The site to be recognised on this lipid/polyisoprenoid-binding YceI-like domain-containing protein from Oceanospirillales is chemically mixed. A short helix sits beside loops and strand ends, placing nonpolar side chains among charges and exposed backbone. A binder, here a nanobody, must cover the nonpolar surface while compensating the polar groups it strips of water.

Target sequence: MRFSIRAFIISLAVTFSSLSMADWSLQQPSSIHFLTSKNTHTTEIHHFKKFNASVNASGIAKLTIDLASVDTRIGIRDERMQEHLFETSRFSQASFEAEIPADVFAKVNAGQQTQFELKGKISLHGEQAQAGCQVIISPNKDKTITVTSITPMLIAAEDFKLVAGINKLKEIAGLKSITYTVPLNFSLSFKAD

Starting nanobody: QVQLVESGGGSVQAGGSLRLSCAASGVISSIYVMGWFRQAPGKQREFVAAIRVGSGRPYYADSVKGRFTITRDNAKNTMYLQMDSLKPEDTAVYYCNAGSLLSGRDGPPYWGQGTQVTVSS

Computed backbone of the complex, before any changes:
Amino acid sequence: MRFSIRAFIISLAVTFSSLSMADWSLQQPSSIHFLTSKNTHTTEIHHFKKFNASVNASGIAKLTIDLASVDTRIGIRDERMQEHLFETSRFSQASFEAEIPADVFAKVNAGQQTQFELKGKISLHGEQAQAGCQVIISPNKDKTITVTSITPMLIAAEDFKLVAGINKLKEIAGLKSITYTVPLNFSLSFKAD
Amino acid sequence: QVQLVESGGGSVQAGGSLRLSCAASGVISSIYVMGWFRQAPGKQREFVAAIRVGSGRPYYADSVKGRFTITRDNAKNTMYLQMDSLKPEDTAVYYCNAGSLLSGRDGPPYWGQGTQVTVSS
């Protein structure tokens, strides 16, 4: 009878070592939108159809965006952005990584809606740069959380060697200008794993 | 399961100091953040300070910044809150908190029983 308890304990210890990594997974509805302006005064809102995000047990948040999923509601423009701007055959994804501050972590665990400055690193077009925005994290009754941008994240094309691609799109479309700074907003829903 | 035990509360005159301790036991590997919250009579519980277990990076509420210091002894799994320049508005029950972003079903946050801090004028 004593041997059965020891075998059970050993089996349980093995399972703990494999489960320590990711705790929050993206769920729907979630959205990521960005703004572009052409000819100085014409502003349009676009989105990405395919992206994923997670937050692990240590509070590291990761977001990946499939750049080929860009949707401007104009198919030829989507194709031109993939080819000339993002160069999706070489760079299929953008990513963002951030550490959740410990006070935010503690407040959210205590069930408190919390506003903070999210700071992290963008990887885009083979380059990396810091970016941030104000967000609000809302813990919900159903053990989900929602993270919503309050201010936009500002993406500067020069930080990612995207100016040449923007200029190419401008030339192809016969435009006088396209903005080099892109505001991005998001509302992301997460479930506990 | 994680158990948290606070100690070090008591009474002190304004301008005085106290040091709170929070000892953690149980499944320590599931704790990534430890912190202090406080609740005065008739008020909602408010955040005071937190520390990230690995890096030891501290975070403070604006109302205590510069007066309180949070630290952690990794070997003892014990968090400390040094409270200096105490004011009557610091009077509250202080709760230790520990958590992670692990599954919310049976996991964090964990709370201690609370320890009373009273600051008289």

All structures are models, and every gain, loss or tie in binding is computed rather than measured. Numbering runs sequentially along each chain, not by an antibody scheme. Residues belong to the nanobody unless assigned to the target.

## Round 1: R52Y and P109N

R52, in CDR2, forms a salt bridge with target E99 and hydrogen-bonds to the backbone of target S58 and I100. P109, in CDR3, rests against target N109.

Predicted binding is greatly improved, and this variant becomes the current lead. Y52 gives up the salt bridge but keeps a bond to the target's I100 backbone, and lies against target S58, G59 and I100 through A102, as well as F105. The nanobody's N109 bonds to the backbone of target N109. Broader burial and this added bond may both contribute.

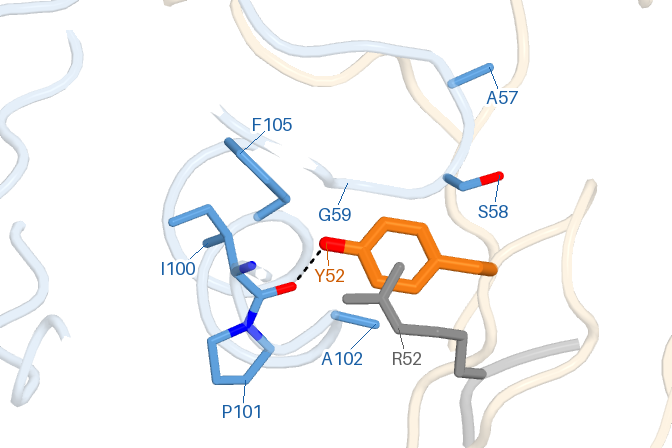
R52Y near target I100, A102 and F105, with the old side chain gray, the new orange and target residues blue. Each close-up shows one of several predicted models, with close polar atoms joined by dashes; the text follows the consensus of the predictions, so the two can differ.

## Round 2: G104A and N109R

In CDR3, G104 skims the target around K143 to I145, while N109 makes its new backbone bond.

The pair greatly reduces predicted binding. No reliable pose emerges, so contacts cannot explain the loss. Arginine may be too long here, or the loop may need glycine's flexibility.

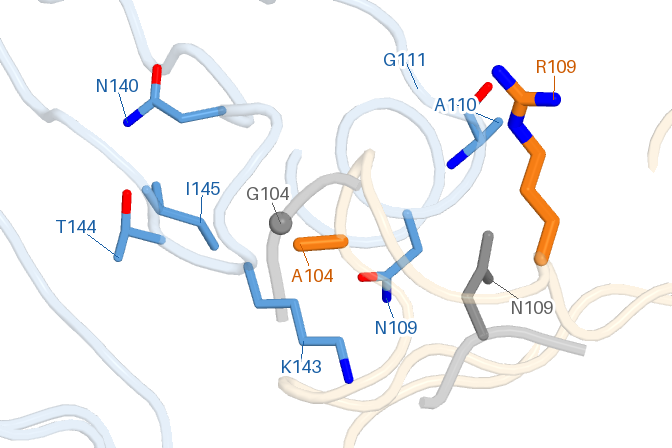
G104A and N109R near target N109, K143 and T144.

## Round 3: Y32F, Y52F and G104S

Y32, in CDR1, hydrogen-bonds to target D23 and touches target A57. Y52 bonds to the target's I100 backbone, and G104 makes only glancing contact.

Predicted binding is sharply reduced. F52 covers the same residues as tyrosine, but neither phenylalanine can make the former hydrogen bond. This suggests the hydroxyls matter, though S104 could share the blame.

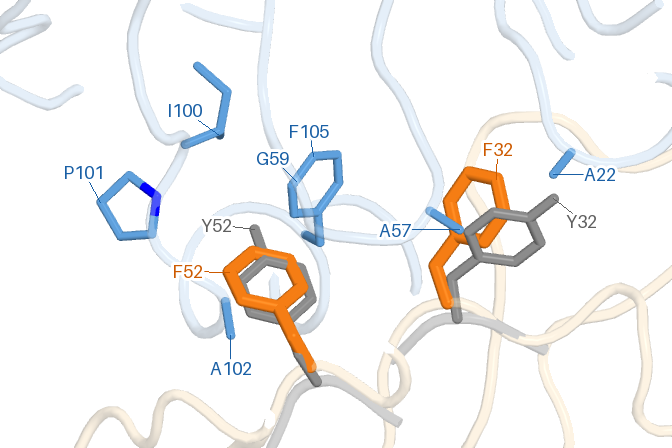
Y52F and Y32F near target A57, I100 and F105.

## Round 4: Y52L, S55Y and Y59F

In CDR2, Y52 spans the target's loop and helix, S55 grazes target S58, and Y59 bonds to target E99 while covering target P101 to D103.

The result is a large reduction in predicted binding. L52 reaches only target S58, A102 and F105, with no backbone bond, which is a plausible cause. Y55 leans on target S58, and F59 keeps its packing without the hydrogen bond.

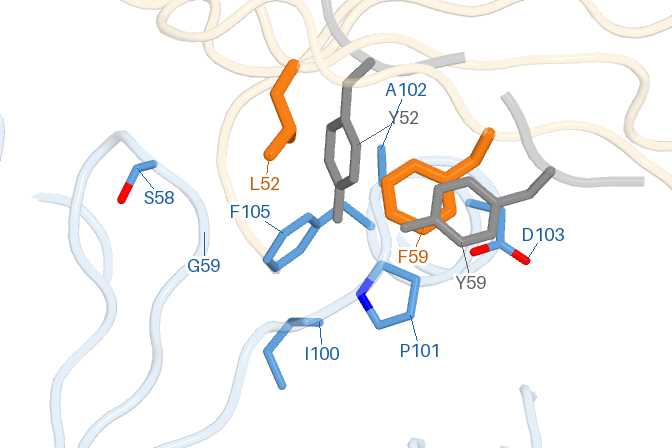
Y52L and Y59F near target I100, A102, D103 and F105.

## Round 5: S55H, G99Q and S103H

S55 lightly touches target S58. In CDR3, G99 brushes target N109 and S103 hydrogen-bonds to it.

Predicted binding is heavily reduced, with no dependable pose. Three larger polar side chains may be hard to accommodate, but none can be singled out.

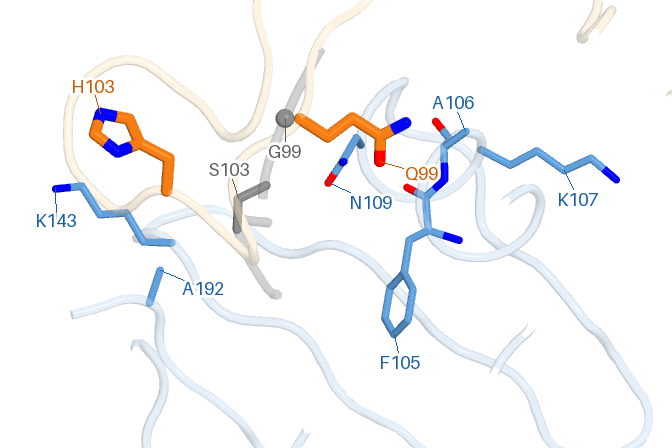
S103H and G99Q, overlaid on the earlier design's pose, near target F105, N109 and K143.

## Round 6: Y52G, Y59D and L101F

Y52 and Y59 both cover target P101 and A102, and L101, in CDR3, contacts target V55 and F105.

These changes greatly reduce predicted binding and leave the pose uncertain. Removing two rings probably sacrifices much buried surface, and D59 may be repelled by target E99 and D103. The effect of F101 is unresolved.

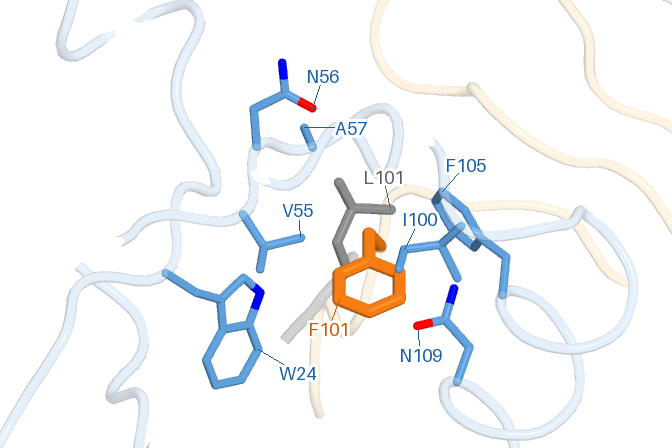
L101F near target W24, V55 and F105.

## Round 7: Y32V and L102W

Y32 contacts target D23 and A57. L102, in CDR3, nestles among target W24, F105, I145 and F190.

Predicted binding is reduced by a wide margin. V32 loses the hydrogen bond, and W102 touches only target A192. Tryptophan appears too bulky for the leucine's niche, and CDR3 also loses two hydrogen bonds elsewhere.

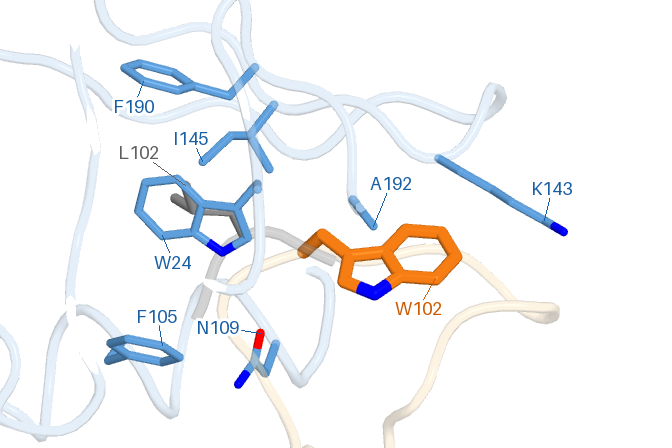
L102W near target W24, F105, F190 and A192.

## Round 8: V33L, S55N and Y59G

V33, in CDR1, touches target A106, and S55 grazes target S58. Y59 bonds to target E99 and covers the start of the helix.

Predicted binding is improved, making this the current lead. L33 extends across target A102, F105 and A106, a nonpolar helix face well suited to leucine. N55 rests on target S58. G59 makes little contact, but R57 gains a bond to the target's I100 backbone. The ring at 59 is thus dispensable in this combination.

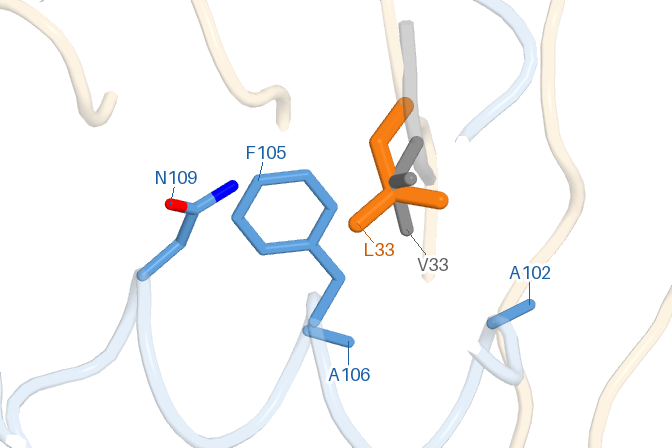
V33L near target A102, F105 and A106.

## Round 9: G54A and G107I

G54, in CDR2, lies at the edge of target A57 and S58. G107, in CDR3, just reaches target K143.

Predicted binding is essentially unchanged, and the current lead stays. I107 settles against target K143, but P108 leaves that residue and N55 leaves target S58. The gains and losses may cancel.

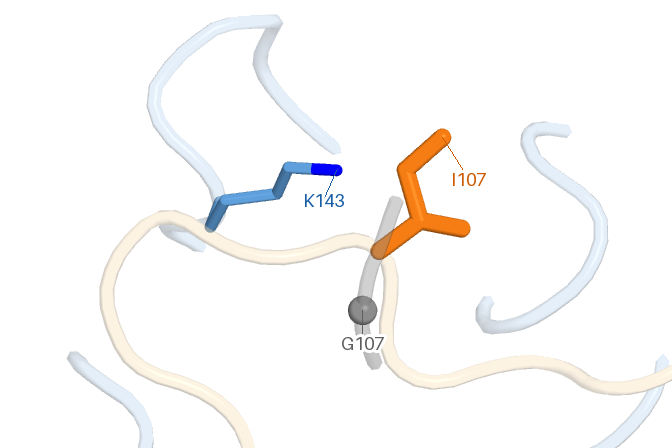
G107I beside target K143.

## Round 10: Y32F, Y52R, P108K and N109D

In the current lead, Y32 touches target A57 and F105 and bonds to target N109. Y52 and N109 bond to target backbone, and P108 contacts target K143.

Together the changes greatly reduce predicted binding. F32 and D109 lose their hydrogen bonds, and K108 finds no stable partner. R52 regains the salt bridge to target E99, but R57 loses two backbone bonds, suggesting that the arginines compete.

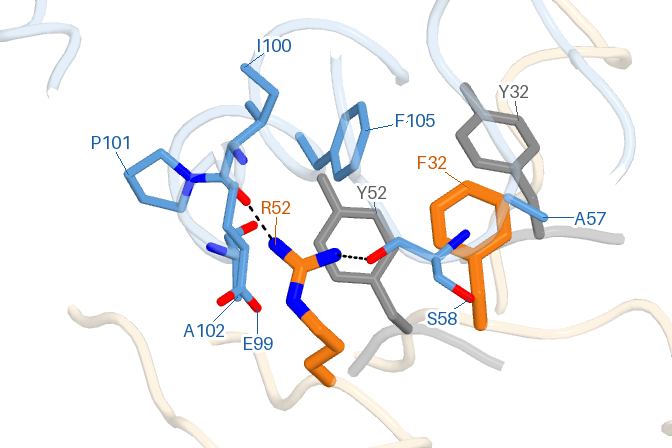
Y52R and Y32F near target A57, E99, I100 and F105.

## Round 11: Y32F and R57G

Y32 bonds to target N109. R57, in CDR2, pairs with target E99 and bonds to the backbone of target S58 and I100.

Predicted binding is reduced. F32 retains only target A57, and G57 hardly reaches the target. Either set of lost contacts could be responsible.

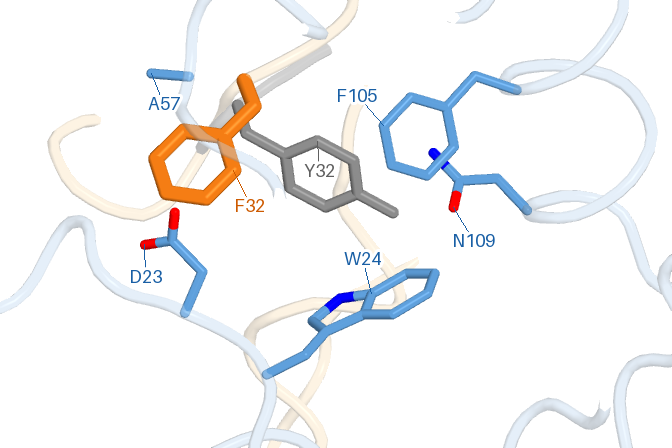
Y32F near target A57, F105 and N109.

## Round 12: Y32E, L33Q and G104A

Y32 and L33 flank target F105, while G104 skims target K143.

The outcome is reduced predicted binding. E32 touches target M21 and A57 but loses the bond to target N109. Q33 bonds to the backbone of target A102 and A106, and A104 meets target K143. Neither CDR1 residue now covers target F105, and the polar contacts seem a poor substitute.

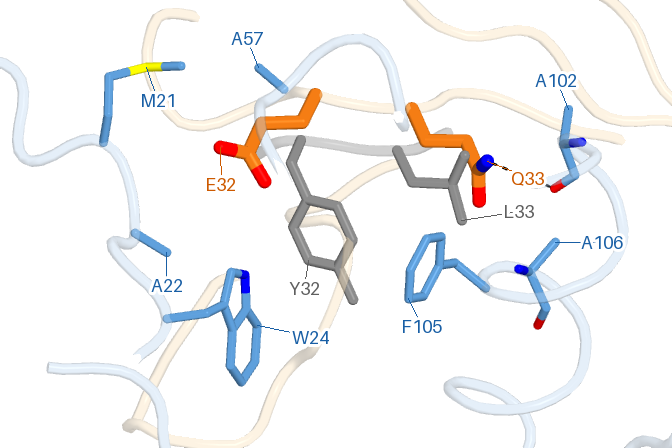
L33Q and Y32E near target A57, A102, F105 and A106.

## Round 13: R57K and G59D

R57 makes its salt bridge and backbone bonds, and G59 sits lightly by target A102 and D103.

This pair reduces predicted binding. K57 keeps the salt bridge but not the backbone bonds. D59 bonds to the target's A102 backbone, yet brings its negative charge close to target D103, a likely penalty.

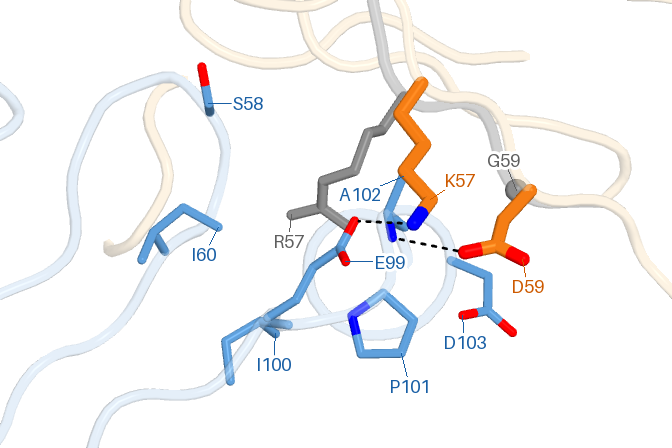
R57K and G59D near target E99, A102 and D103.

## Round 14: R57T and P58A

R57 engages target S58, E99 and I100, and its neighbour P58 grazes target A102.

Predicted binding is about unchanged, so neither change is kept. T57 and A58 make only marginal contact. Arginine's bonds therefore look expendable, which shifts suspicion toward Y32F in round 11 and G59D in round 13.

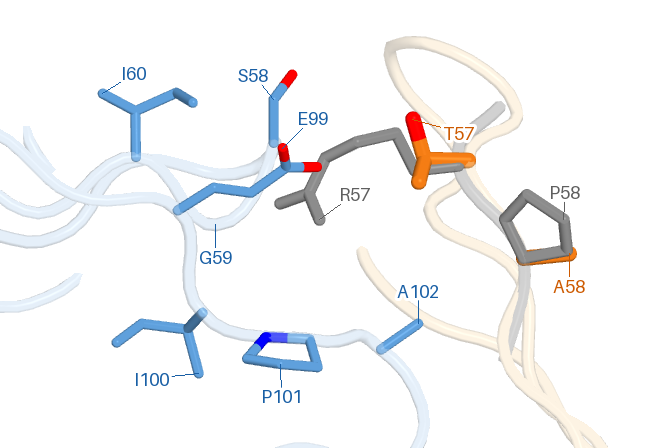
R57T and P58A near target E99, I100 and A102.

## Round 15: G54A, P58A, G99V and G107I

G54, P58, G99 and G107 all make faint contact, with target S58, A102, N109 and K143 respectively.

Predicted binding is improved, and all four changes enter the current lead. V99 presses against target N109, and I107 now reaches target W24, K143 and A192. N55 gains a bond to the target's S58 backbone, while R57 loses its salt bridge. The other three changes appeared in neutral rounds, so V99 may be decisive, perhaps by helping to seat I107, but it is never tested alone.

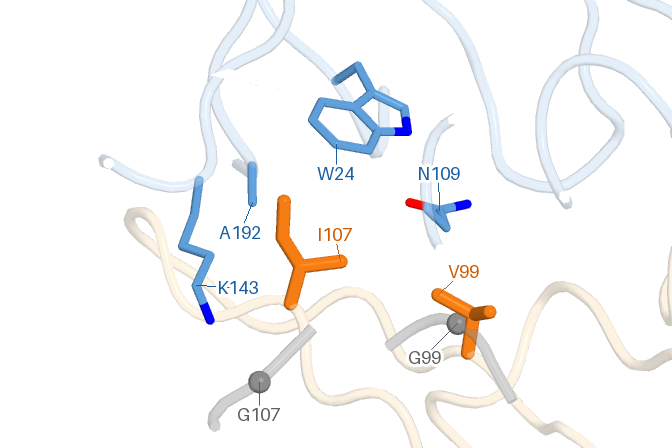
G107I and G99V near target W24, N109, K143 and A192.

## Round 16: L33G, G59H and L101V

L33 covers the target's helix face, G59 borders target A102 and D103, and L101 now lies against target D23, W24 and A192.

Predicted binding is greatly reduced, and no trustworthy pose remains. Shortening both leucines probably removes important packing, though H59 may also contribute.

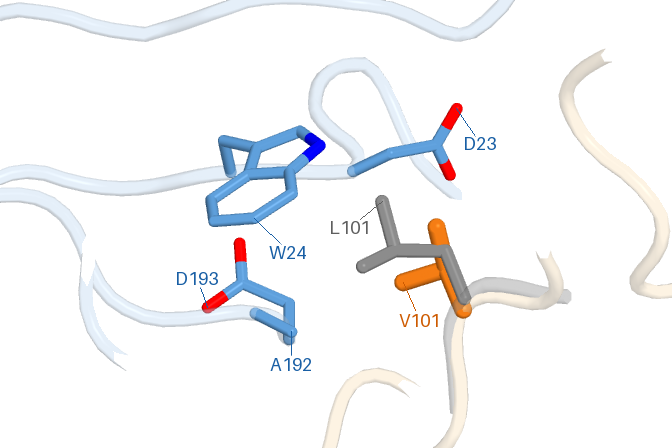
L101V near target D23, W24 and A192.

## What the target asks of a binder

The best design is that of round 15, with a confidently modelled interface and far better predicted binding than the start. It carries V33L, R52Y, G54A, S55N, P58A, Y59G, G99V, G107I and P109N.

Its sequence: QVQLVESGGGSVQAGGSLRLSCAASGVISSIYLMGWFRQAPGKQREFVAAIYVANGRAGYADSVKGRFTITRDNAKNTMYLQMDSLKPEDTAVYYCNAVSLLSGRDIPNYWGQGTQVTVSS

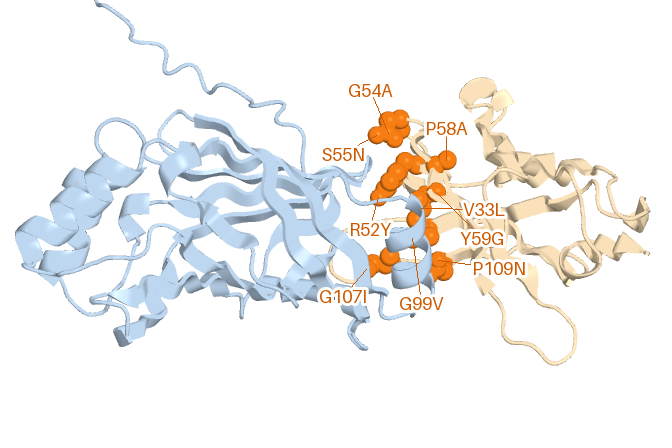
The final complex, with the target pale blue, the nanobody pale orange and side chains that differ from the start as orange spheres.

The predictions favor nonpolar cover of the target's helix, edged with neutral hydrogen bonds, although changes made in groups leave individual credit uncertain. Tyrosine at 52 both packs near target A102 and F105 and bonds to the target's I100 backbone. Leucine at 33 covers the helix, alongside the unvaried F37, F47 and A50. Target N109 is met by tyrosine at 32, valine at 99 and asparagine at 109, while leucine at 101 and isoleucine at 107 cover target W24 and A192.

A salt bridge to target E99 appears optional. The predictions argue against removing the hydroxyls at 32 and 52, shrinking 33, placing an acid at 59 near target D103, putting tryptophan at 102, replacing glycine at 104, or charging position 109.